# Designing a minibinder for a bacterial HEPN domain protein

The target is a bacterial HEPN domain-containing protein, possibly one domain of a longer chain.

Target sequence: MQAEMLELAKYRIGKAKECLADAIDAFEENRLSNSINRSYYAMFHATRALLAPESFDSKKHSSILGYFNQHYIASKKIDACYYQMIANAFRVRNKTDYDDFYIVSKAEAQQQLDNAQAFVGFIDDFIADMRYYK

Starting binder, 66 residues: MKREFRRLLKIPKYRNLYYQLLGKAQKAIKAEGERRGEKITRRSILRFSRIAARYAQREVVRIAAA

Here is the predicted structure of the unmutated complex.
């Protein structure tokens, strides 16, 4: 049971790292909307990796973000800046999905990429420090 | 450096190593900033992460070349 949740967490953090590598490639190739999309999903999958031991999952992105906020941010286990990063990324990703004429600046894509790197690096270290994942 | 780093990130072993180094460096730099009395904000965390990322990138390339 715990071993299965650990494997799920490892799988999800692996997906987060793949998304982030893709975000870096897209950014360097000036495919800025793709880079923003991959930056968001890197943070999203890292969050889902964190939540695997809690047996919480949802198809709704807002539910994943809400659970992260309620159980890790409000409890002060994790600094609020990390919630701000993924929540902002979710809003920007929604703009790119629903506004066909939304124009992404290189500065904005760089900011999302920087946020995603900080976020995934933090979550990976946070999970590694938990008793269950050593 | 940039091209080689991107190549290494496609290899799971080095991708995992990079993020382990990044996370540890981010934590250490933040702790040093706190000891020096720096206010911990979103901007300072991102500055620490950029420093950590440069370090982790250099280290993973160095280790792969060894």
């Amino acid at each position: 049971m715990q071993a299965e949740m650990l494997e799920l967490a490892k799988y999800r953090i692996g997906k987060a790292k793949e998304c982030l590598a893709d975000a870096i490639d897209a950014f360097e190739e000036n495919r800025l909307s793709n880079s923003i999309n991959r930056s968001y999903y890197a943070m999203f999958h890292a969050t889902r990796a964190l939540l695997a031991p809690e047996s919480f999952d949802s198809k709704k992105h807002s539910s994943i973000l809400g659970y992260f906020n309620q159980h890790y941010i409000a409890s002060k286990k994790i600094d609020a800046c990390y919630y701000q990063m993924i929540a902002n990324a979710f809003r920007v990703r929604n703009k790119t999905d629903y506004d066909d004429f939304y124009i992404v600046s290189k500065a904005e894509a760089q900011q999302q990429l920087d946020n995603a790197q900080a976020f995934v690096g933090f979550i990976d270290d946070f999970i590694a420090d938990m008793r269950y994942y050593k | 450096m940039k091209r080689e780093f991107r190549r290494l990130l496609k290899i799971p072993k080095y991708r995992n190593l990079y993020y382990q180094l990044l996370g540890k460096a981010q934590k250490a730099i933040k702790a040093e900033g706190e000891r020096r009395g720096e206010k911990i904000t979103r901007r300072s965390i991102l500055r620490f992460s950029r420093i950590a990322a440069r370090y982790a990138q250099r280290e993973v390339v160095r280790i792969a070349a060894a």

The target site is mostly helical. It includes an acidic stretch (E18, D22, D25, E28, E29), a largely nonpolar surface (L20, C81, Y82, M85, A118, V120, G121) and more negative charge around D125. Three binder helices face it.

All structures and binding changes here come from computational prediction, not measurement. Each mutant is built from and compared with the reference, the best design so far.

## K27->N

Is K27->N neutral for binding?

Result: No, it is predicted to be detrimental. Binder K27, in helix 2, forms salt bridges with target D125 and D129. Asparagine offers only a hydrogen bond to D125, and binder L22 loses contact with target G121. Lost charge and reach are likely causes, and the starting design remains the reference.

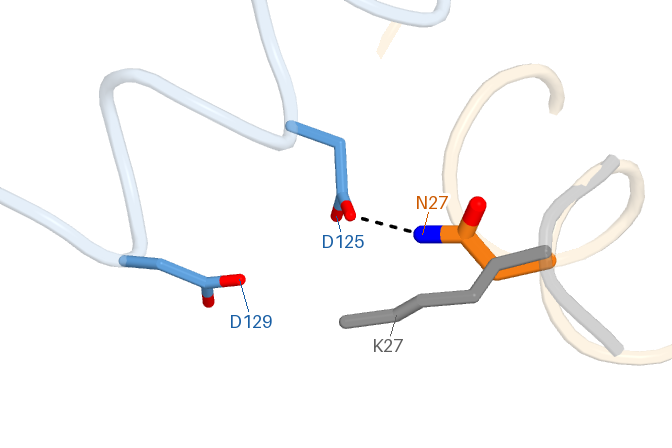
K27->N near target D125 and D129, with the old side chain gray, the new one orange and target residues blue. These views use one predicted model apiece and draw its polar contacts as dashes; the discussion ignores those that don't recur across predictions.

## K10->R, R42->K and A53->S

Should the combination K10->R, R42->K and A53->S be avoided?

Result: No, it boosts predicted binding and becomes the reference. In helix 1, binder R10 keeps lysine's salt bridge to target D25, adds one to D22 and hydrogen-bonds to the A21 backbone. In helix 3, binder K42 touches target M85 as well as C81, while S53, like alanine, only grazes target Q117. Binder N16 and Y18 lose their hydrogen bonds to the target. No single substitution can be given the credit.

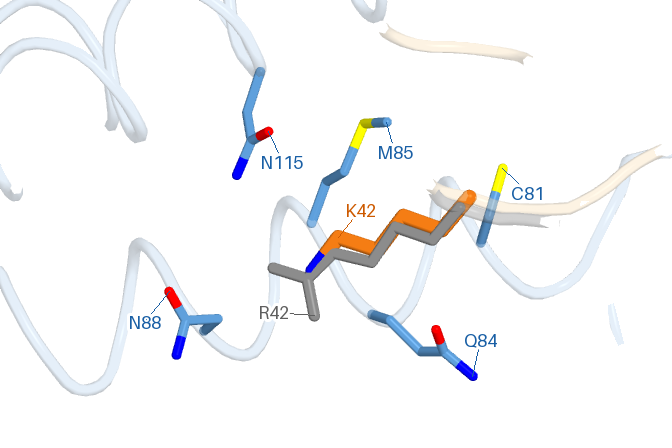
R42->K beside target C81, Q84 and M85.

## K2->R, Q26->K and I45->L

Suppose K2->R, Q26->K and I45->L were present. Would this be a poorer binder?

Result: Yes, a far poorer one in the prediction. Binder R2 preserves the salt bridge to target E28, and K26 gains one to target D125. However, L45 only brushes target C81 and Y82, where isoleucine fits closely. That looser fit may matter, though the three effects cannot be separated.

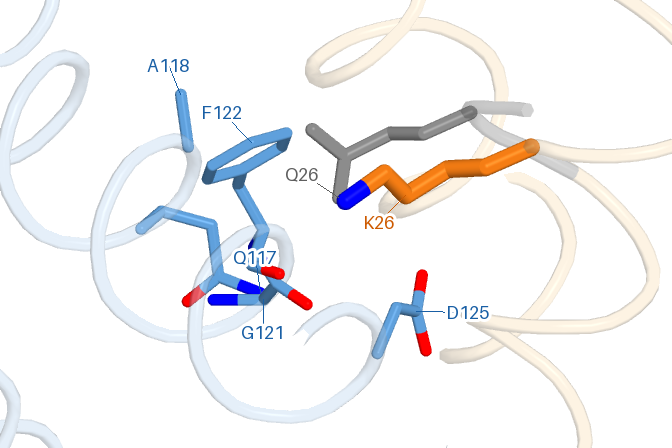
Q26->K near target A118, G121, F122 and D125.

## R6->F, N16->S and Q26->A

Hypothetically, would R6->F, N16->S and Q26->A make binding worse or better?

Result: Far worse, as modelled, with no reliable placement of the binder. In the reference, binder R6 forms salt bridges with target D25 and E29, which phenylalanine cannot do. Binder N16 and Q26 make little contact, so losing R6 is a plausible but unproven cause.

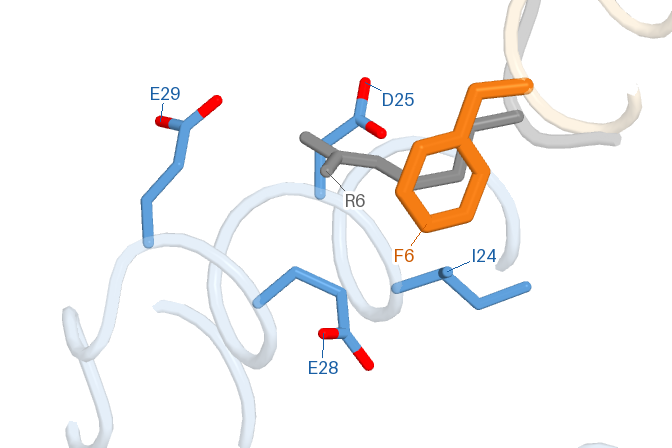
R6->F laid onto the reference pose, near target I24, D25, E28 and E29.

## Y19->V

Is Y19->V a neutral change?

Result: No, it is predicted to be highly detrimental. Binder Y19, in helix 2, rests against target K17 and V120. With valine, the binder sits differently and position 19 meets target M85 instead. A small, branched side chain probably cannot fill the ring's space.

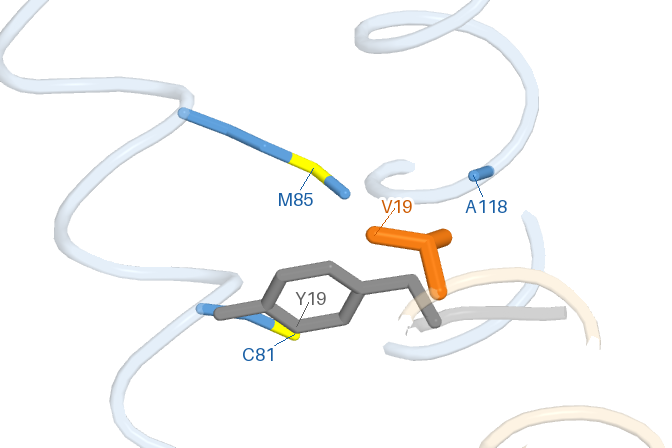
Y19->V with the old binder laid onto the new pose, near target C81, M85 and A118.

## L9->M, K42->R and L46->A

Should L9->M, K42->R and L46->A together be avoided?

Result: Yes, computed binding drops sharply. Binder M9 loosens the contact with target A21, R42 trades target C81 for Q84, and A46 gives up leucine's packing against target M85 and N115. Contacts gained elsewhere do not compensate. Alanine may leave a gap, but its effect is not isolated.

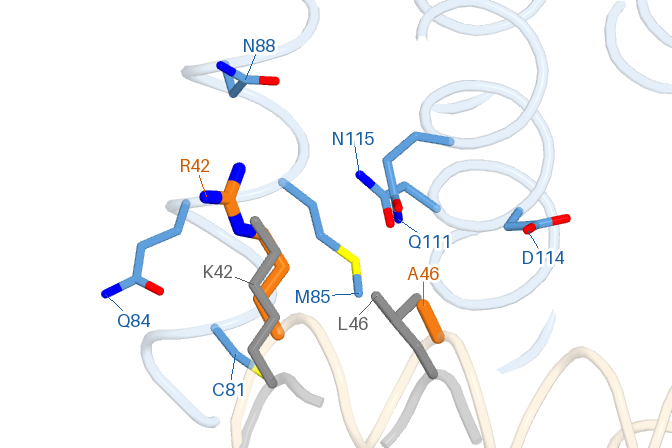
K42->R and L46->A near target C81, Q84, M85 and N115.

## L46->F

Suppose L46->F were present. Would binding suffer?

Result: Yes, greatly, according to the prediction. The ring lies against target Q111 and D114 rather than leucine's partners, M85 and N115. Shape seems to matter here as well as hydrophobicity.

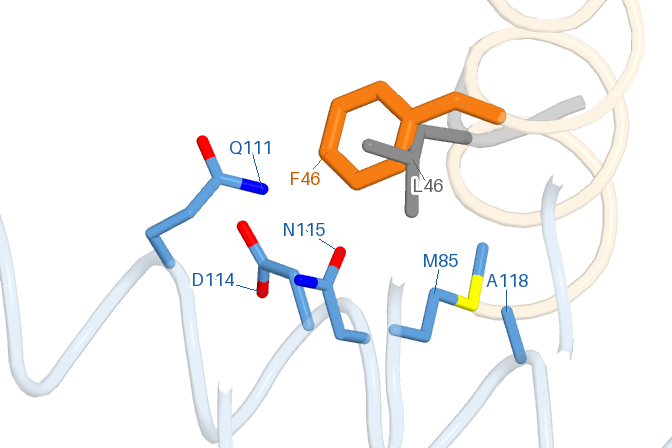
L46->F among target M85, Q111, D114 and N115.

## R10->K, Y19->D and K27->V

Would R10->K, Y19->D and K27->V make binding worse or better?

Result: Far worse in the prediction, which gives no dependable pose to inspect. Aspartate replaces the ring beside target K17 and V120 with a small charged group, and valine cannot keep the salt bridge to target D129. Binder R10's contacts with target A21 and D22 are also at risk. The cause remains uncertain.

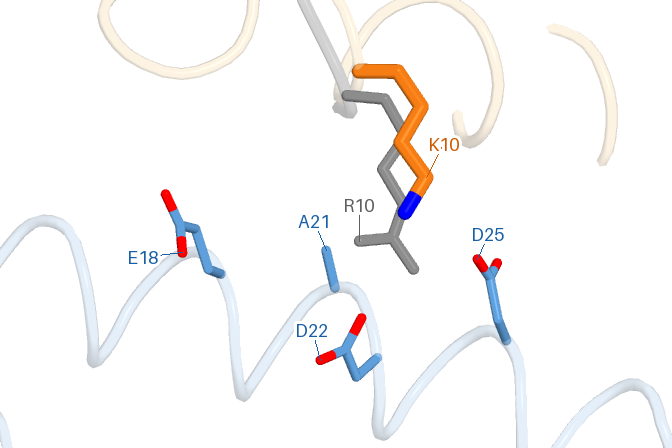
R10->K laid onto the reference pose, near target A21, D22 and D25.

## K27->R

Is K27->R neutral as far as binding goes?

Result: No, it is predicted to be beneficial, and this mutant becomes the reference. Lysine's salt bridge to target D129 gives way to both packing and a salt bridge with D125. Arginine's broad, charged tip probably suits that aspartate. Binder Y18 also regains its hydrogen bond to target Q117, and binder L46 touches target D114.

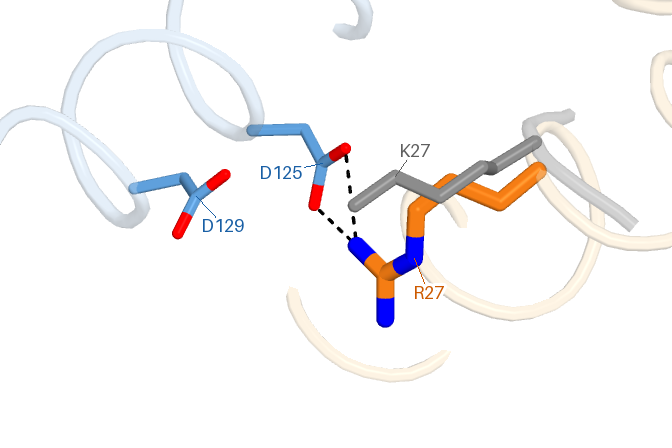
K27->R beside target D125 and D129.

## Y19->F

Should Y19->F be avoided?

Result: No, it improves modelled binding and is carried into the reference. Without its hydroxyl, the ring keeps target K17 and V120 and adds L20, suggesting that this spot prefers a fully nonpolar aromatic group. Nearby, binder R15, N16 and L22 gain contacts with target E18, K17 and G121, respectively.

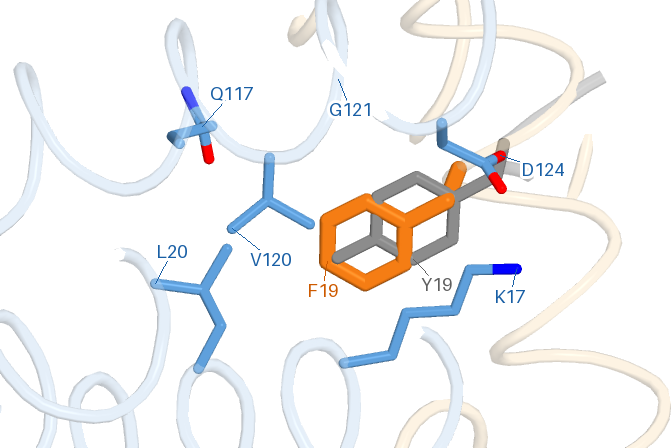
Y19->F among target K17, L20 and V120.

## K24->Y

Suppose K24->Y were present. Would the binder be poorer?

Result: No, it is expected to be about as good, and the reference stays. Either side chain only skims target D125, so this helix 2 position appears peripheral.

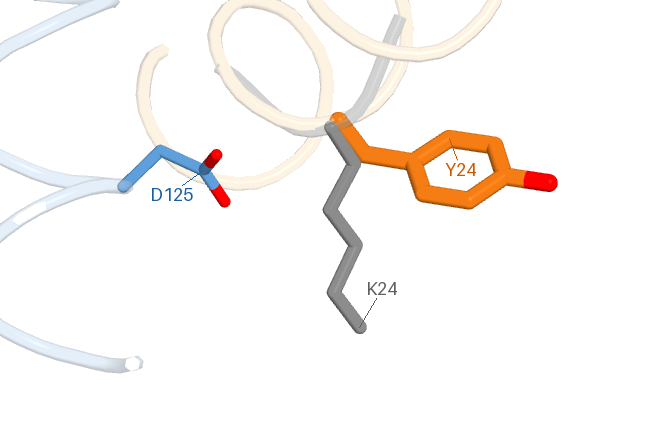
K24->Y near target D125.

## R10->Y

Hypothetically, would R10->Y weaken or strengthen binding?

Result: Neither, as computed, so R10 stays. Tyrosine loses the salt bridges to target D22 and D25, but hydrogen-bonds to D22, lies against D25 and keeps the A21 backbone bond. These contacts may offset the missing charge.

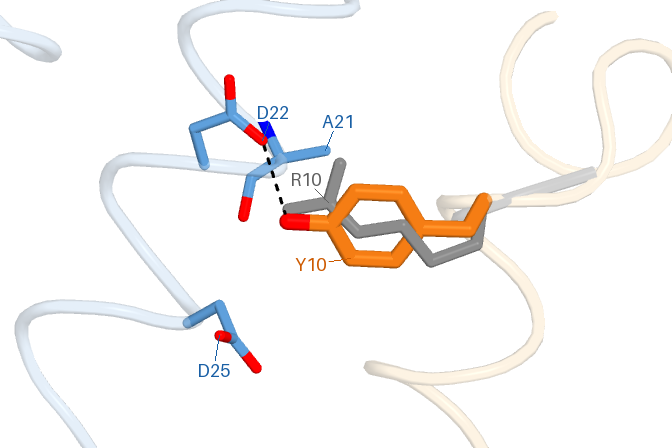
R10->Y beside target A21, D22 and D25.

## R10->K

Is R10->K alone a neutral change?

Result: Yes, predicted binding is about the same, and R10 is retained. Lysine keeps only the salt bridge to target D25, so the contacts do not explain the tie. It does caution against crediting R10 alone for the earlier gain with K42 and S53.

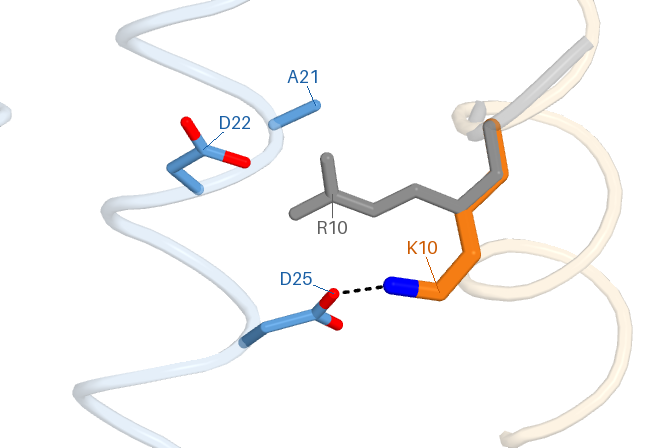
R10->K beside target A21, D22 and D25.

## K42->Q

Should K42->Q be avoided?

Result: Not necessarily; it is modelled as neutral, and K42 stays. Glutamine touches target C81 and M85 as lysine does, suggesting that charge is dispensable here.

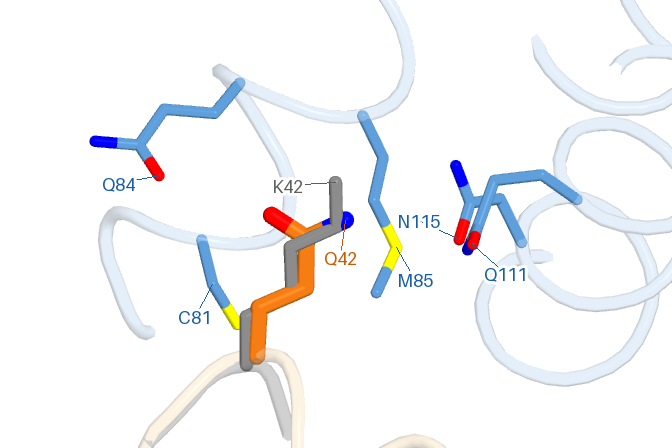
K42->Q near target C81 and M85.

## R15->E

Suppose R15->E were present. Would this become a poorer binder?

Result: Yes, a poorer one by prediction. Binder R15, in helix 2, lies against target K17 and E18. Glutamate keeps only K17, and binder N16 loses its hydrogen bond to that lysine. Repulsion from target E18 is a likely reason.

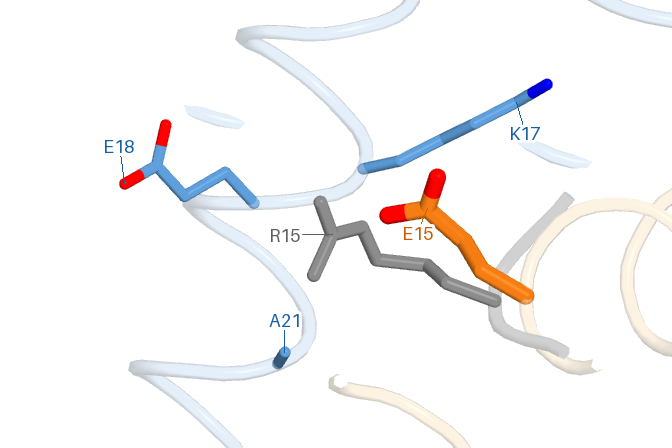
R15->E near target K17, E18 and A21.

## F5->K

Would F5->K make binding worse or better?

Result: Neither, in the prediction, so F5 stays. In helix 1, it hardly reaches target I24, whereas lysine hydrogen-bonds to target Q117. Binder K30 gains a salt bridge to target D79, while binder L9 loses its packing on target A21. The changes may cancel out.

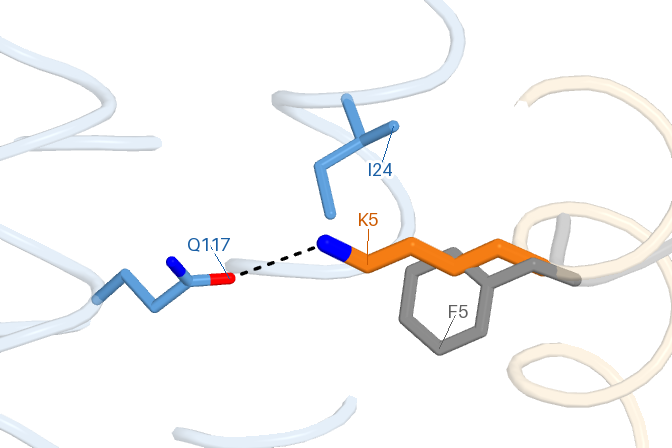
F5->K near target I24 and Q117.

## L46->D

Is L46->D neutral for binding?

Result: No, it is computed to be detrimental. Aspartate scarcely meets target M85 and N115, and binder K42 also loses M85, although binder Q26 gains packing on target A118. A short, charged group seems a poor replacement for leucine beside methionine.

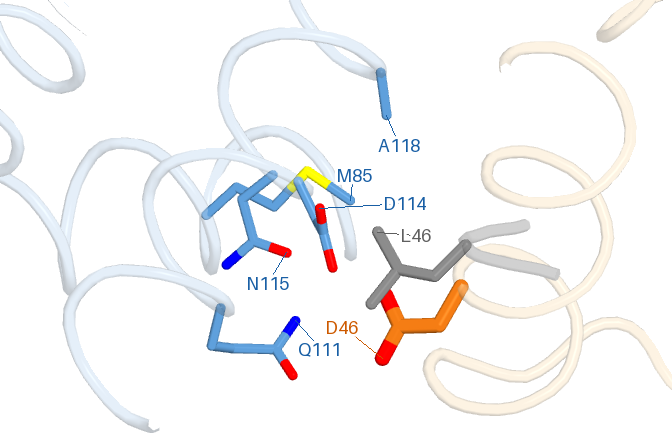
L46->D near target M85, Q111 and N115.

## R6->K, Q20->I and G23->L

Should the combination R6->K, Q20->I and G23->L be avoided?

Result: Yes, predicted binding falls steeply, and no trustworthy pose emerges. Lysine may not reproduce binder R6's network around target D25 and E29. Binder Q20 only grazes target D124, and G23 lies near target G121 and D125, where leucine might cause crowding. Any of these could contribute.

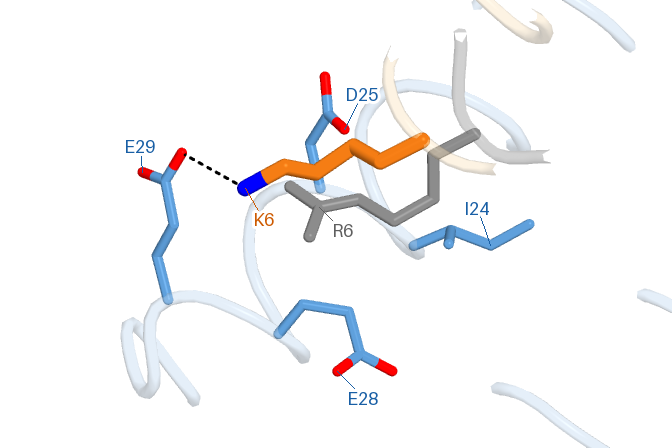
R6->K near target I24, D25, E28 and E29.

## The final design and what the target wants

The best design carries K10->R, Y19->F, K27->R, R42->K and A53->S. It is predicted to bind far better than the start, with a confidently modelled interface.

Final sequence: MKREFRRLLRIPKYRNLYFQLLGKAQRAIKAEGERRGEKITKRSILRFSRIASRYAQREVVRIAAA

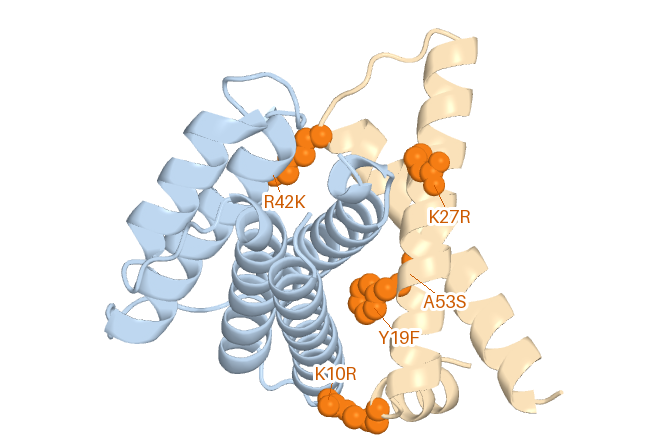
The final complex, with the target pale blue, the binder pale orange and side chains that differ from the start as orange spheres.

The predictions favor closely fitted nonpolar side chains: phenylalanine at binder position 19, against target K17, L20 and V120, and leucine at binder position 46, against target M85 and N115. Binder I45, against target C81 and Y82, also looks worth keeping, though it is never changed alone.

Around these, they favor arginine facing acidic residues: binder R27 at target D125, binder R15 at target E18 and, less certainly, binder R6 at target D25 and E29. Binder positions 5, 10, 24 and 42 tolerate the single substitutions tried.

On the binder, the predictions argue against valine at 19, phenylalanine or aspartate at 46, asparagine at 27 and glutamate at 15.